# Changing an antibody Fv against a Peptoniphilus DUF3310 protein

The target is a DUF3310 domain-containing protein from Peptoniphilus, possibly just one domain of it.

Target sequence: MTDFKTPSHYVLEDGSDSMAVLAKILGEEQYVGFLRGNAFKYLIRYALKGGLEDLYKAEDYVARLAAYEAERMKK

Starting heavy (HC) and light (LC) variable domains, each numbered sequentially: VH: QVQLQESGPGLVKPSETLSLTCTVSGGSIDDDYVIWTWIRQSPGKGLEWIGHIYSSGETDYNPSLKSRLTISIDTSKTQFSLKLSSVTAADTAIYYCVRISYPHPRYIWGQGTMVTVSS VL: DIQMTQSPSSLSASVGDRVTITCQASQDVDDDLNWYQQKPGKAPKLLIYDAFILQTGVPSRFSGSGSGTDFTFTISSLQPEDIATYFCQHTYERPWAFGGGTKVEIK

This is the structural model for those sequences.
Amino acid sequence: MTDFKTPSHYVLEDGSDSMAVLAKILGEEQYVGFLRGNAFKYLIRYALKGGLEDLYKAEDYVARLAAYEAERMKK
Amino acid sequence: QVQLQESGPGLVKPSETLSLTCTVSGGSIDDDYVIWTWIRQSPGKGLEWIGHIYSSGETDYNPSLKSRLTISIDTSKTQFSLKLSSVTAADTAIYYCVRISYPHPRYIWGQGTMVTVSS
Amino acid sequence: DIQMTQSPSSLSASVGDRVTITCQASQDVDDDLNWYQQKPGKAPKLLIYDAFILQTGVPSRFSGSGSGTDFTFTISSLQPEDIATYFCQHTYERPWAFGGGTKVEIK
């Protein structure tokens, strides 16, 4: 059916962004893979069915990936 | 902070044209990453997406309303509008204007305006 | 067109209870599923987008899961301020469509 499913308790009490929580749980390499994989998914969806929203979603994942990599490189 | 406010007549006669304006304050309406949206809510149909317009003027309409519907944008007045022709009682609803921004999606809703279609 | 079937239409629960609401899409909508909260006299407020991603500023007791056709919204510990009607919505294709809503009340 789907091979990606976020458990309902990923969101912590402190109201942290779901993505920040996911990054902590997955660790660096898996989180980078998750971001890159989703960027590809939305580009493919755009190529198949169109829709500017899917381009924006792909852009969001690329931006998150770039920010994460930039921060990682400082360390 | 961006705010949206709907305005227009609260009562419209059957067969006439419903006309609403959404006034946007606290920001520009000329943003390529935003869609300007109309949604209505009625007891009979619940929440219903009407359509949206980009700052470019390009529109996307609910097919069920498309033949009667025009959404327009006026960047100089920081407004976008809705016209729905040939209204009937089925068009009685609370009408909301909504700003949806990307890529980190954020939704800003107006307070809603009640429109009653009645003789 | 894709229809959203939301259940239950209403529920009553005690403060502290876990509340679960479901939505079923008539066709695969991938993860393009939003959850909204609407309090009386107010516009809906987006809580969750893309099935599971919590909107900024939304309390962590709210969560969402699912993909494809079956989606679940959960309040882990119901609070008095959570009295509202909750709606799902898909944005997978035009027209966008909402579920019928779930009214949540405190016993």

All structures and binding changes here are computed, with a model scoring predicted interfaces, and none is measured.

## LC Asp32→Tyr

LC Asp32→Tyr, in CDR-L1, brings a large predicted loss. The aspartate forms salt bridges with the target's Arg45 and Lys57, despite lying near its Asp54. The variant cannot be docked reliably, plausibly because a bulky, neutral ring cannot replace those charge pairs. The starting sequence remains the working design.

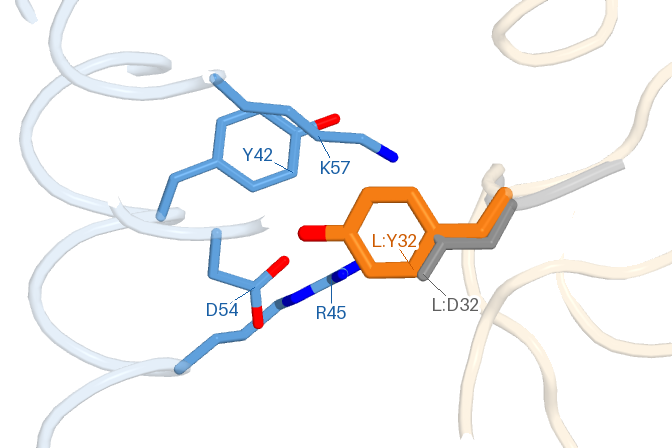
LC Asp32→Tyr overlaid on the earlier pose, with the old side chain gray, the new one orange, and target Tyr42, Arg45, Asp54 and Lys57 blue. Dashes in these pictures mark polar contacts in a single prediction; the discussion ignores those that don't recur across predictions.

## HC Tyr102→His and LC Thr91→Asp

Together, HC Tyr102→His and LC Thr91→Asp are inferior by the score and are dropped. The CDR-H3 tyrosine rests against target Glu53 and Tyr56, while the CDR-L3 threonine has no consistent contact. With no dependable pose for the variant, the smaller ring and the added charge both remain suspects.

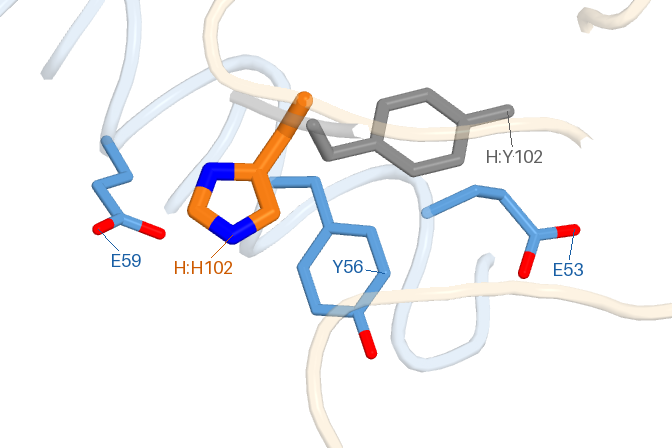
HC Tyr102→His with target Glu53, Tyr56 and Glu59.

## LC Leu54→Tyr

The score is essentially unchanged by LC Leu54→Tyr in CDR-L2. The leucine makes a backbone hydrogen bond to target Ser18, which the tyrosine only grazes in a shifted pose. The ring appears to add nothing, and leucine stays.

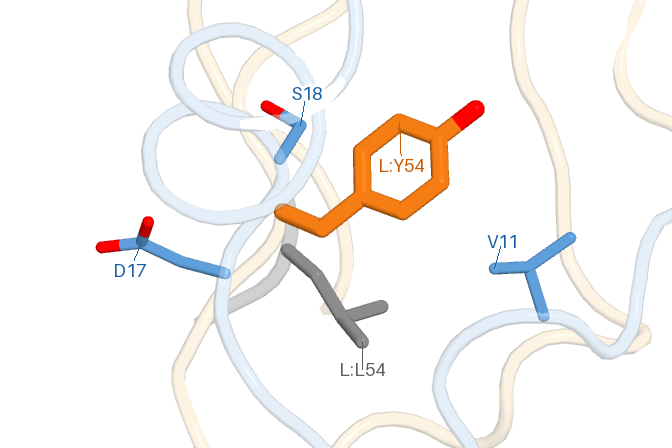
LC Leu54→Tyr with target Val11, Asp17 and Ser18.

## HC Tyr33→Arg, HC Asp60→Tyr and LC Gln55→Ile

Combining HC Tyr33→Arg, HC Asp60→Tyr and LC Gln55→Ile gives a predicted gain and a new working design. In CDR-H1, arginine preserves packing against target Tyr56 and turns a hydrogen bond to Glu59 into a salt bridge. The other two positions, in CDR-H2 and CDR-L2, have no lasting contact before or after.

As the pose moves, HC Tyr102 and HC Pro103 reach target Lys57, and HC His104 reaches target Asp14. The new charge pair is an appealing explanation, but its contribution is not isolated.

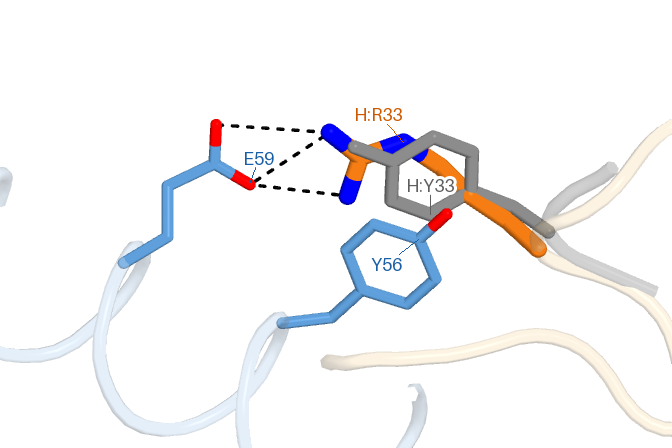
HC Tyr33→Arg with target Tyr56 and Glu59, the old binder overlaid on the new pose.

## HC Ile35→Val

HC Ile35→Val, in CDR-H1, leaves predicted binding about level. Isoleucine touches target Glu53, whereas valine, one carbon smaller, makes no stable contact. That packing seems dispensable, though the working design keeps isoleucine.

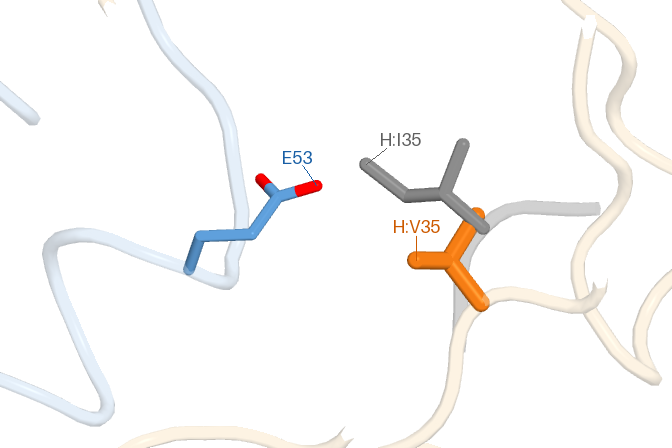
HC Ile35→Val with target Glu53.

## LC Ile53→Tyr

A predicted loss follows LC Ile53→Tyr, so it is set aside. This CDR-L2 isoleucine sits against target Gly15 and Met19; tyrosine merely brushes Leu12, Ser18, Phe34 and Tyr61. The pose shifts, costing HC His104 its packing with target Asp14 and Asp60, and LC Asp31 its hydrogen bond to target Tyr42. The ring may be too large for this spot.

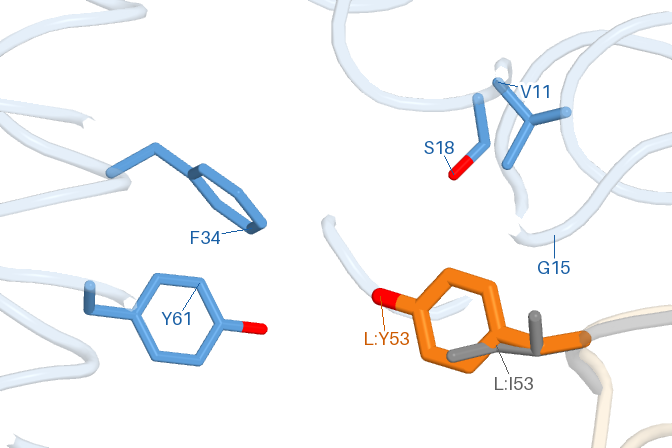
LC Ile53→Tyr with target Val11, Gly15, Ser18, Phe34 and Tyr61, the old binder overlaid on the new pose.

## HC Tyr102→His, LC Asp31→Glu and LC Tyr92→Val

The design with HC Tyr102→His, LC Asp31→Glu and LC Tyr92→Val is far inferior by the score. Histidine retains target Glu53 but loses Tyr56 and Lys57. In CDR-L1, the longer glutamate gives up a salt bridge to target Lys41 and a hydrogen bond to Tyr42. In CDR-L3, valine still meets target Lys49 but lacks the backbone hydrogen bond to it and the packing on Arg45. New packing elsewhere apparently cannot compensate, and all three are discarded.

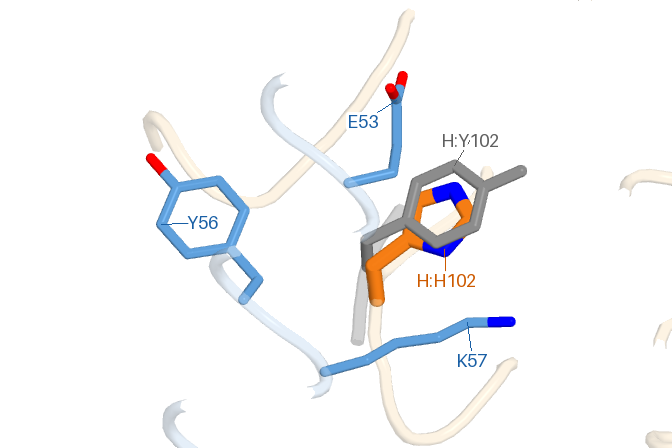
HC Tyr102→His with target Glu53, Tyr56 and Lys57.

## HC Arg33→Met, HC Ile35→Val and LC Phe52→Leu

HC Arg33→Met, HC Ile35→Val and LC Phe52→Leu produce a large predicted loss, and none is kept. No credible pose emerges. Methionine cannot form arginine's salt bridge to target Glu59, and leucine removes a CDR-L2 ring lying loosely near target Ser18, Leu22 and Phe34. Since the valine is neutral alone, suspicion falls on the other two.

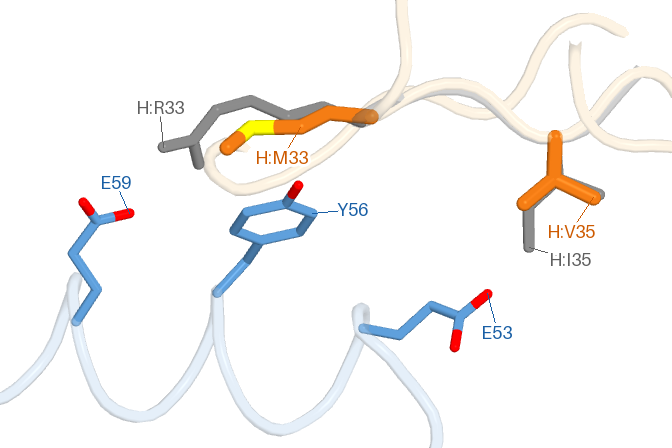
HC Arg33→Met and HC Ile35→Val overlaid on the earlier pose, with target Glu53, Tyr56 and Glu59.

## HC His104→Arg and LC Tyr92→Gln

With HC His104→Arg and LC Tyr92→Gln, the antibody is superior by the score, and both enter the working design. The CDR-H3 arginine keeps histidine's packing on target Asp14 and Asp60, and replaces the hydrogen bond to Asp60 with a salt bridge, despite nearby Arg64. Glutamine trades tyrosine's contacts with target Arg45 and Lys49 for hydrogen bonds to Arg45.

In the shifted pose, LC Asp32 gains bonds to target Lys41 and Tyr42, while LC Asp30 loses its bridge to target Arg45 and LC Asp31 its bond to target Tyr42. Better polar pairing may explain the result, with either change contributing.

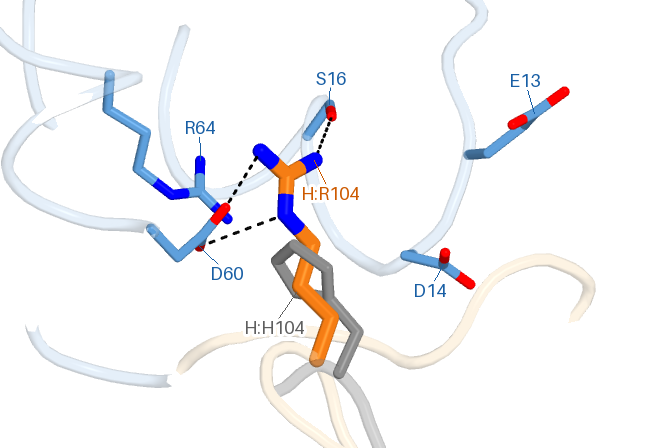
HC His104→Arg with target Glu13, Asp14, Ser16, Asp60 and Arg64.

## LC Asp32→Phe and LC Thr91→Glu

Pairing LC Asp32→Phe with LC Thr91→Glu causes a steep predicted loss, and neither is retained. Phenylalanine lies against target Lys41, Tyr42 and Arg45 but forfeits aspartate's salt bridges and hydrogen bond there. Glutamate keeps threonine's backbone bond to target Arg45 and adds a bridge to Lys57, yet the pose moves and LC Asp30 loses target Lys41. As with the earlier tyrosine, an aromatic ring seems a poor substitute for this acid.

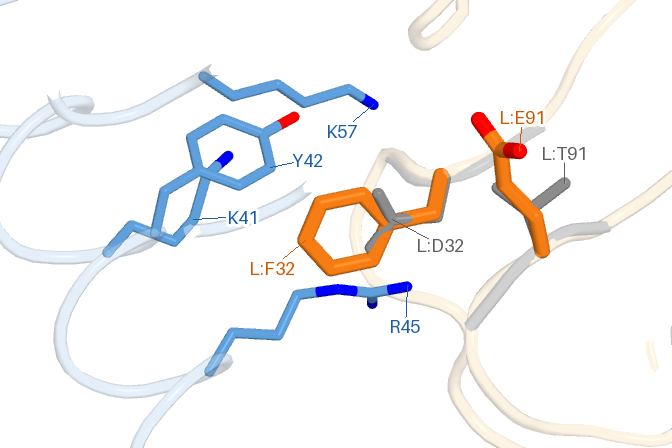
LC Asp32→Phe and LC Thr91→Glu with target Lys41, Tyr42, Arg45 and Lys57, the old binder overlaid on the new pose.

## LC Asp31→Lys

LC Asp31→Lys yields a predicted gain and joins the working design. The charge reversal sacrifices a salt bridge to target Lys41 and puts like charges close together. However, the longer side chain packs against target Phe34 and hydrogen-bonds to Asn38, Tyr42 and Tyr61. Its reach and donor amine probably outweigh the repulsion.

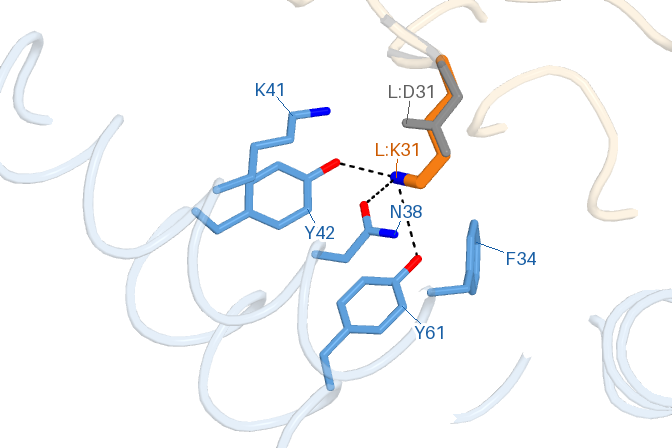
LC Asp31→Lys with target Phe34, Asn38, Lys41, Tyr42 and Tyr61.

## HC Pro105→His

By the score, HC Pro105→His is markedly inferior, so proline stays. The proline hardly touches target Asp14, while histidine packs against Lys57, a contact that neighboring HC Pro103 loses. Other heavy-chain contacts rearrange, with some new hydrogen bonds. The contacts do not explain so large a drop; proline's rigidity may help shape CDR-H3.

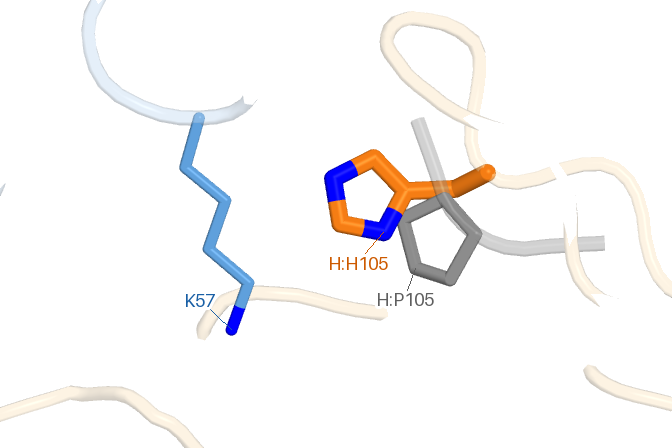
HC Pro105→His with target Lys57.

## HC Tyr54→Asp, HC Tyr102→Val and LC Asp30→Trp

HC Tyr54→Asp, HC Tyr102→Val and LC Asp30→Trp amount to a predicted loss and are not adopted. The CDR-H2 tyrosine covers target Gly51 and Leu52 and hydrogen-bonds to Glu53; aspartate only skims Leu52. Valine keeps target Glu53 but misses Lys57. In CDR-L1, tryptophan touches target Lys41 without the former salt bridge. Each change removes an interaction, so any could be responsible.

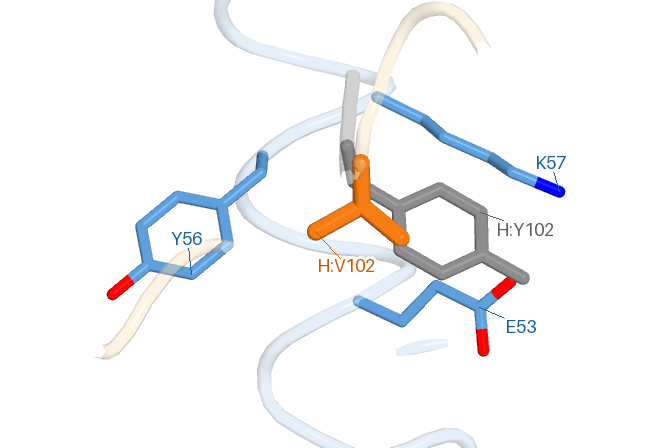
HC Tyr102→Val with target Glu53, Tyr56 and Lys57.

## HC Tyr54→Phe, HC Tyr102→Gln and LC Asp30→Arg

The set HC Tyr54→Phe, HC Tyr102→Gln and LC Asp30→Arg is far inferior by the score, leaving the working design intact. Its pose is uncertain, so explanations rest on chemistry. Phenylalanine lacks the hydroxyl for bonding to target Glu53, glutamine removes the ring beside Glu53 and Lys57, and arginine could repel Lys41.

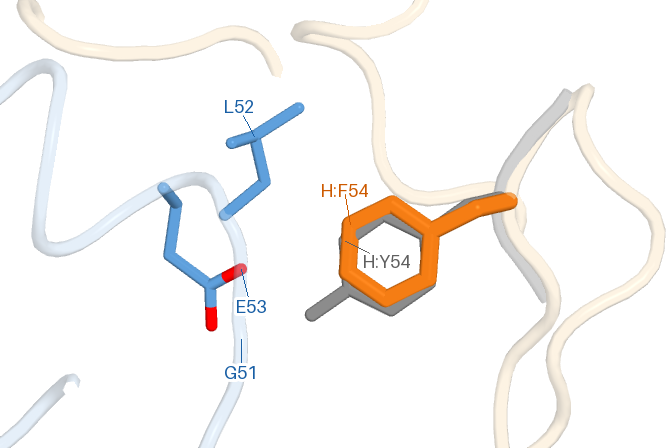
HC Tyr54→Phe overlaid on the earlier pose, with target Gly51, Leu52 and Glu53.

## HC Arg106→Val, LC Lys31→Ile and LC Gln92→Val

A large predicted loss accompanies HC Arg106→Val, LC Lys31→Ile and LC Gln92→Val, and they are left out. CDR-H3 loses a salt bridge to target Asp14. Isoleucine cannot reproduce lysine's hydrogen bonds to target Asn38, Tyr42 and Tyr61, and the CDR-L3 valine offers only packing where glutamine bonds to Arg45 and Lys49. The pose also shifts. Nonpolar side chains seem ill suited to these polar partners, though their individual costs are unknown.

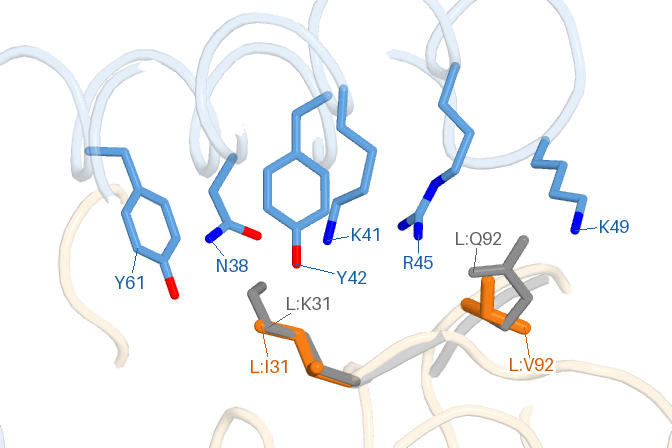
LC Lys31→Ile and LC Gln92→Val with target Asn38, Lys41, Tyr42, Arg45, Lys49 and Tyr61, the old binder overlaid on the new pose.

## What the target wants from a binder

The best design carries HC Tyr33→Arg, HC Asp60→Tyr, HC His104→Arg, LC Asp31→Lys, LC Gln55→Ile and LC Tyr92→Gln. It is far superior to the start by the score, with a confidently predicted interface.

Final sequence: VH: QVQLQESGPGLVKPSETLSLTCTVSGGSIDDDRVIWTWIRQSPGKGLEWIGHIYSSGETYYNPSLKSRLTISIDTSKTQFSLKLSSVTAADTAIYYCVRISYPRPRYIWGQGTMVTVSS VL: DIQMTQSPSSLSASVGDRVTITCQASQDVDKDLNWYQQKPGKAPKLLIYDAFILITGVPSRFSGSGSGTDFTFTISSLQPEDIATYFCQHTQERPWAFGGGTKVEIK

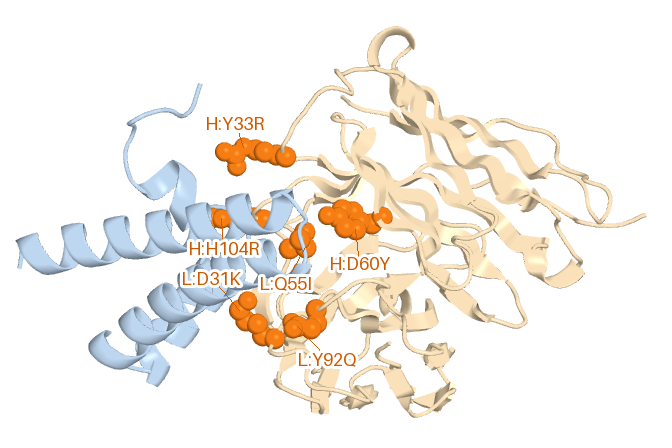
The final complex, with the target pale blue, the binder pale orange and side chains that differ from the start as orange spheres.

The predictions favor matching charge patch by patch. HC Arg33, HC Arg104 and HC Arg106 pair with target Glu59, Asp60 and Asp14, respectively. Opposite target Lys41 and Arg45, acids are preferred at LC 30 and especially LC 32, with hydrogen bonding from LC Gln92. Between the two acids, LC 31 favors lysine, whose long donor side chain reaches target Asn38, Tyr42 and Tyr61.

Packing comes from HC Tyr54, HC Tyr102 and HC Pro103 along the target's Gly51–Asp60 stretch, and from LC Phe52 and LC Ile53 around target Ser18. Evidence for the tyrosines and phenylalanine comes only from combined changes.

The modelled results argue against aromatic rings at LC 32 or LC 53, replacing HC Pro105, and exchanging salt bridges or hydrogen bonds for nonpolar contact alone.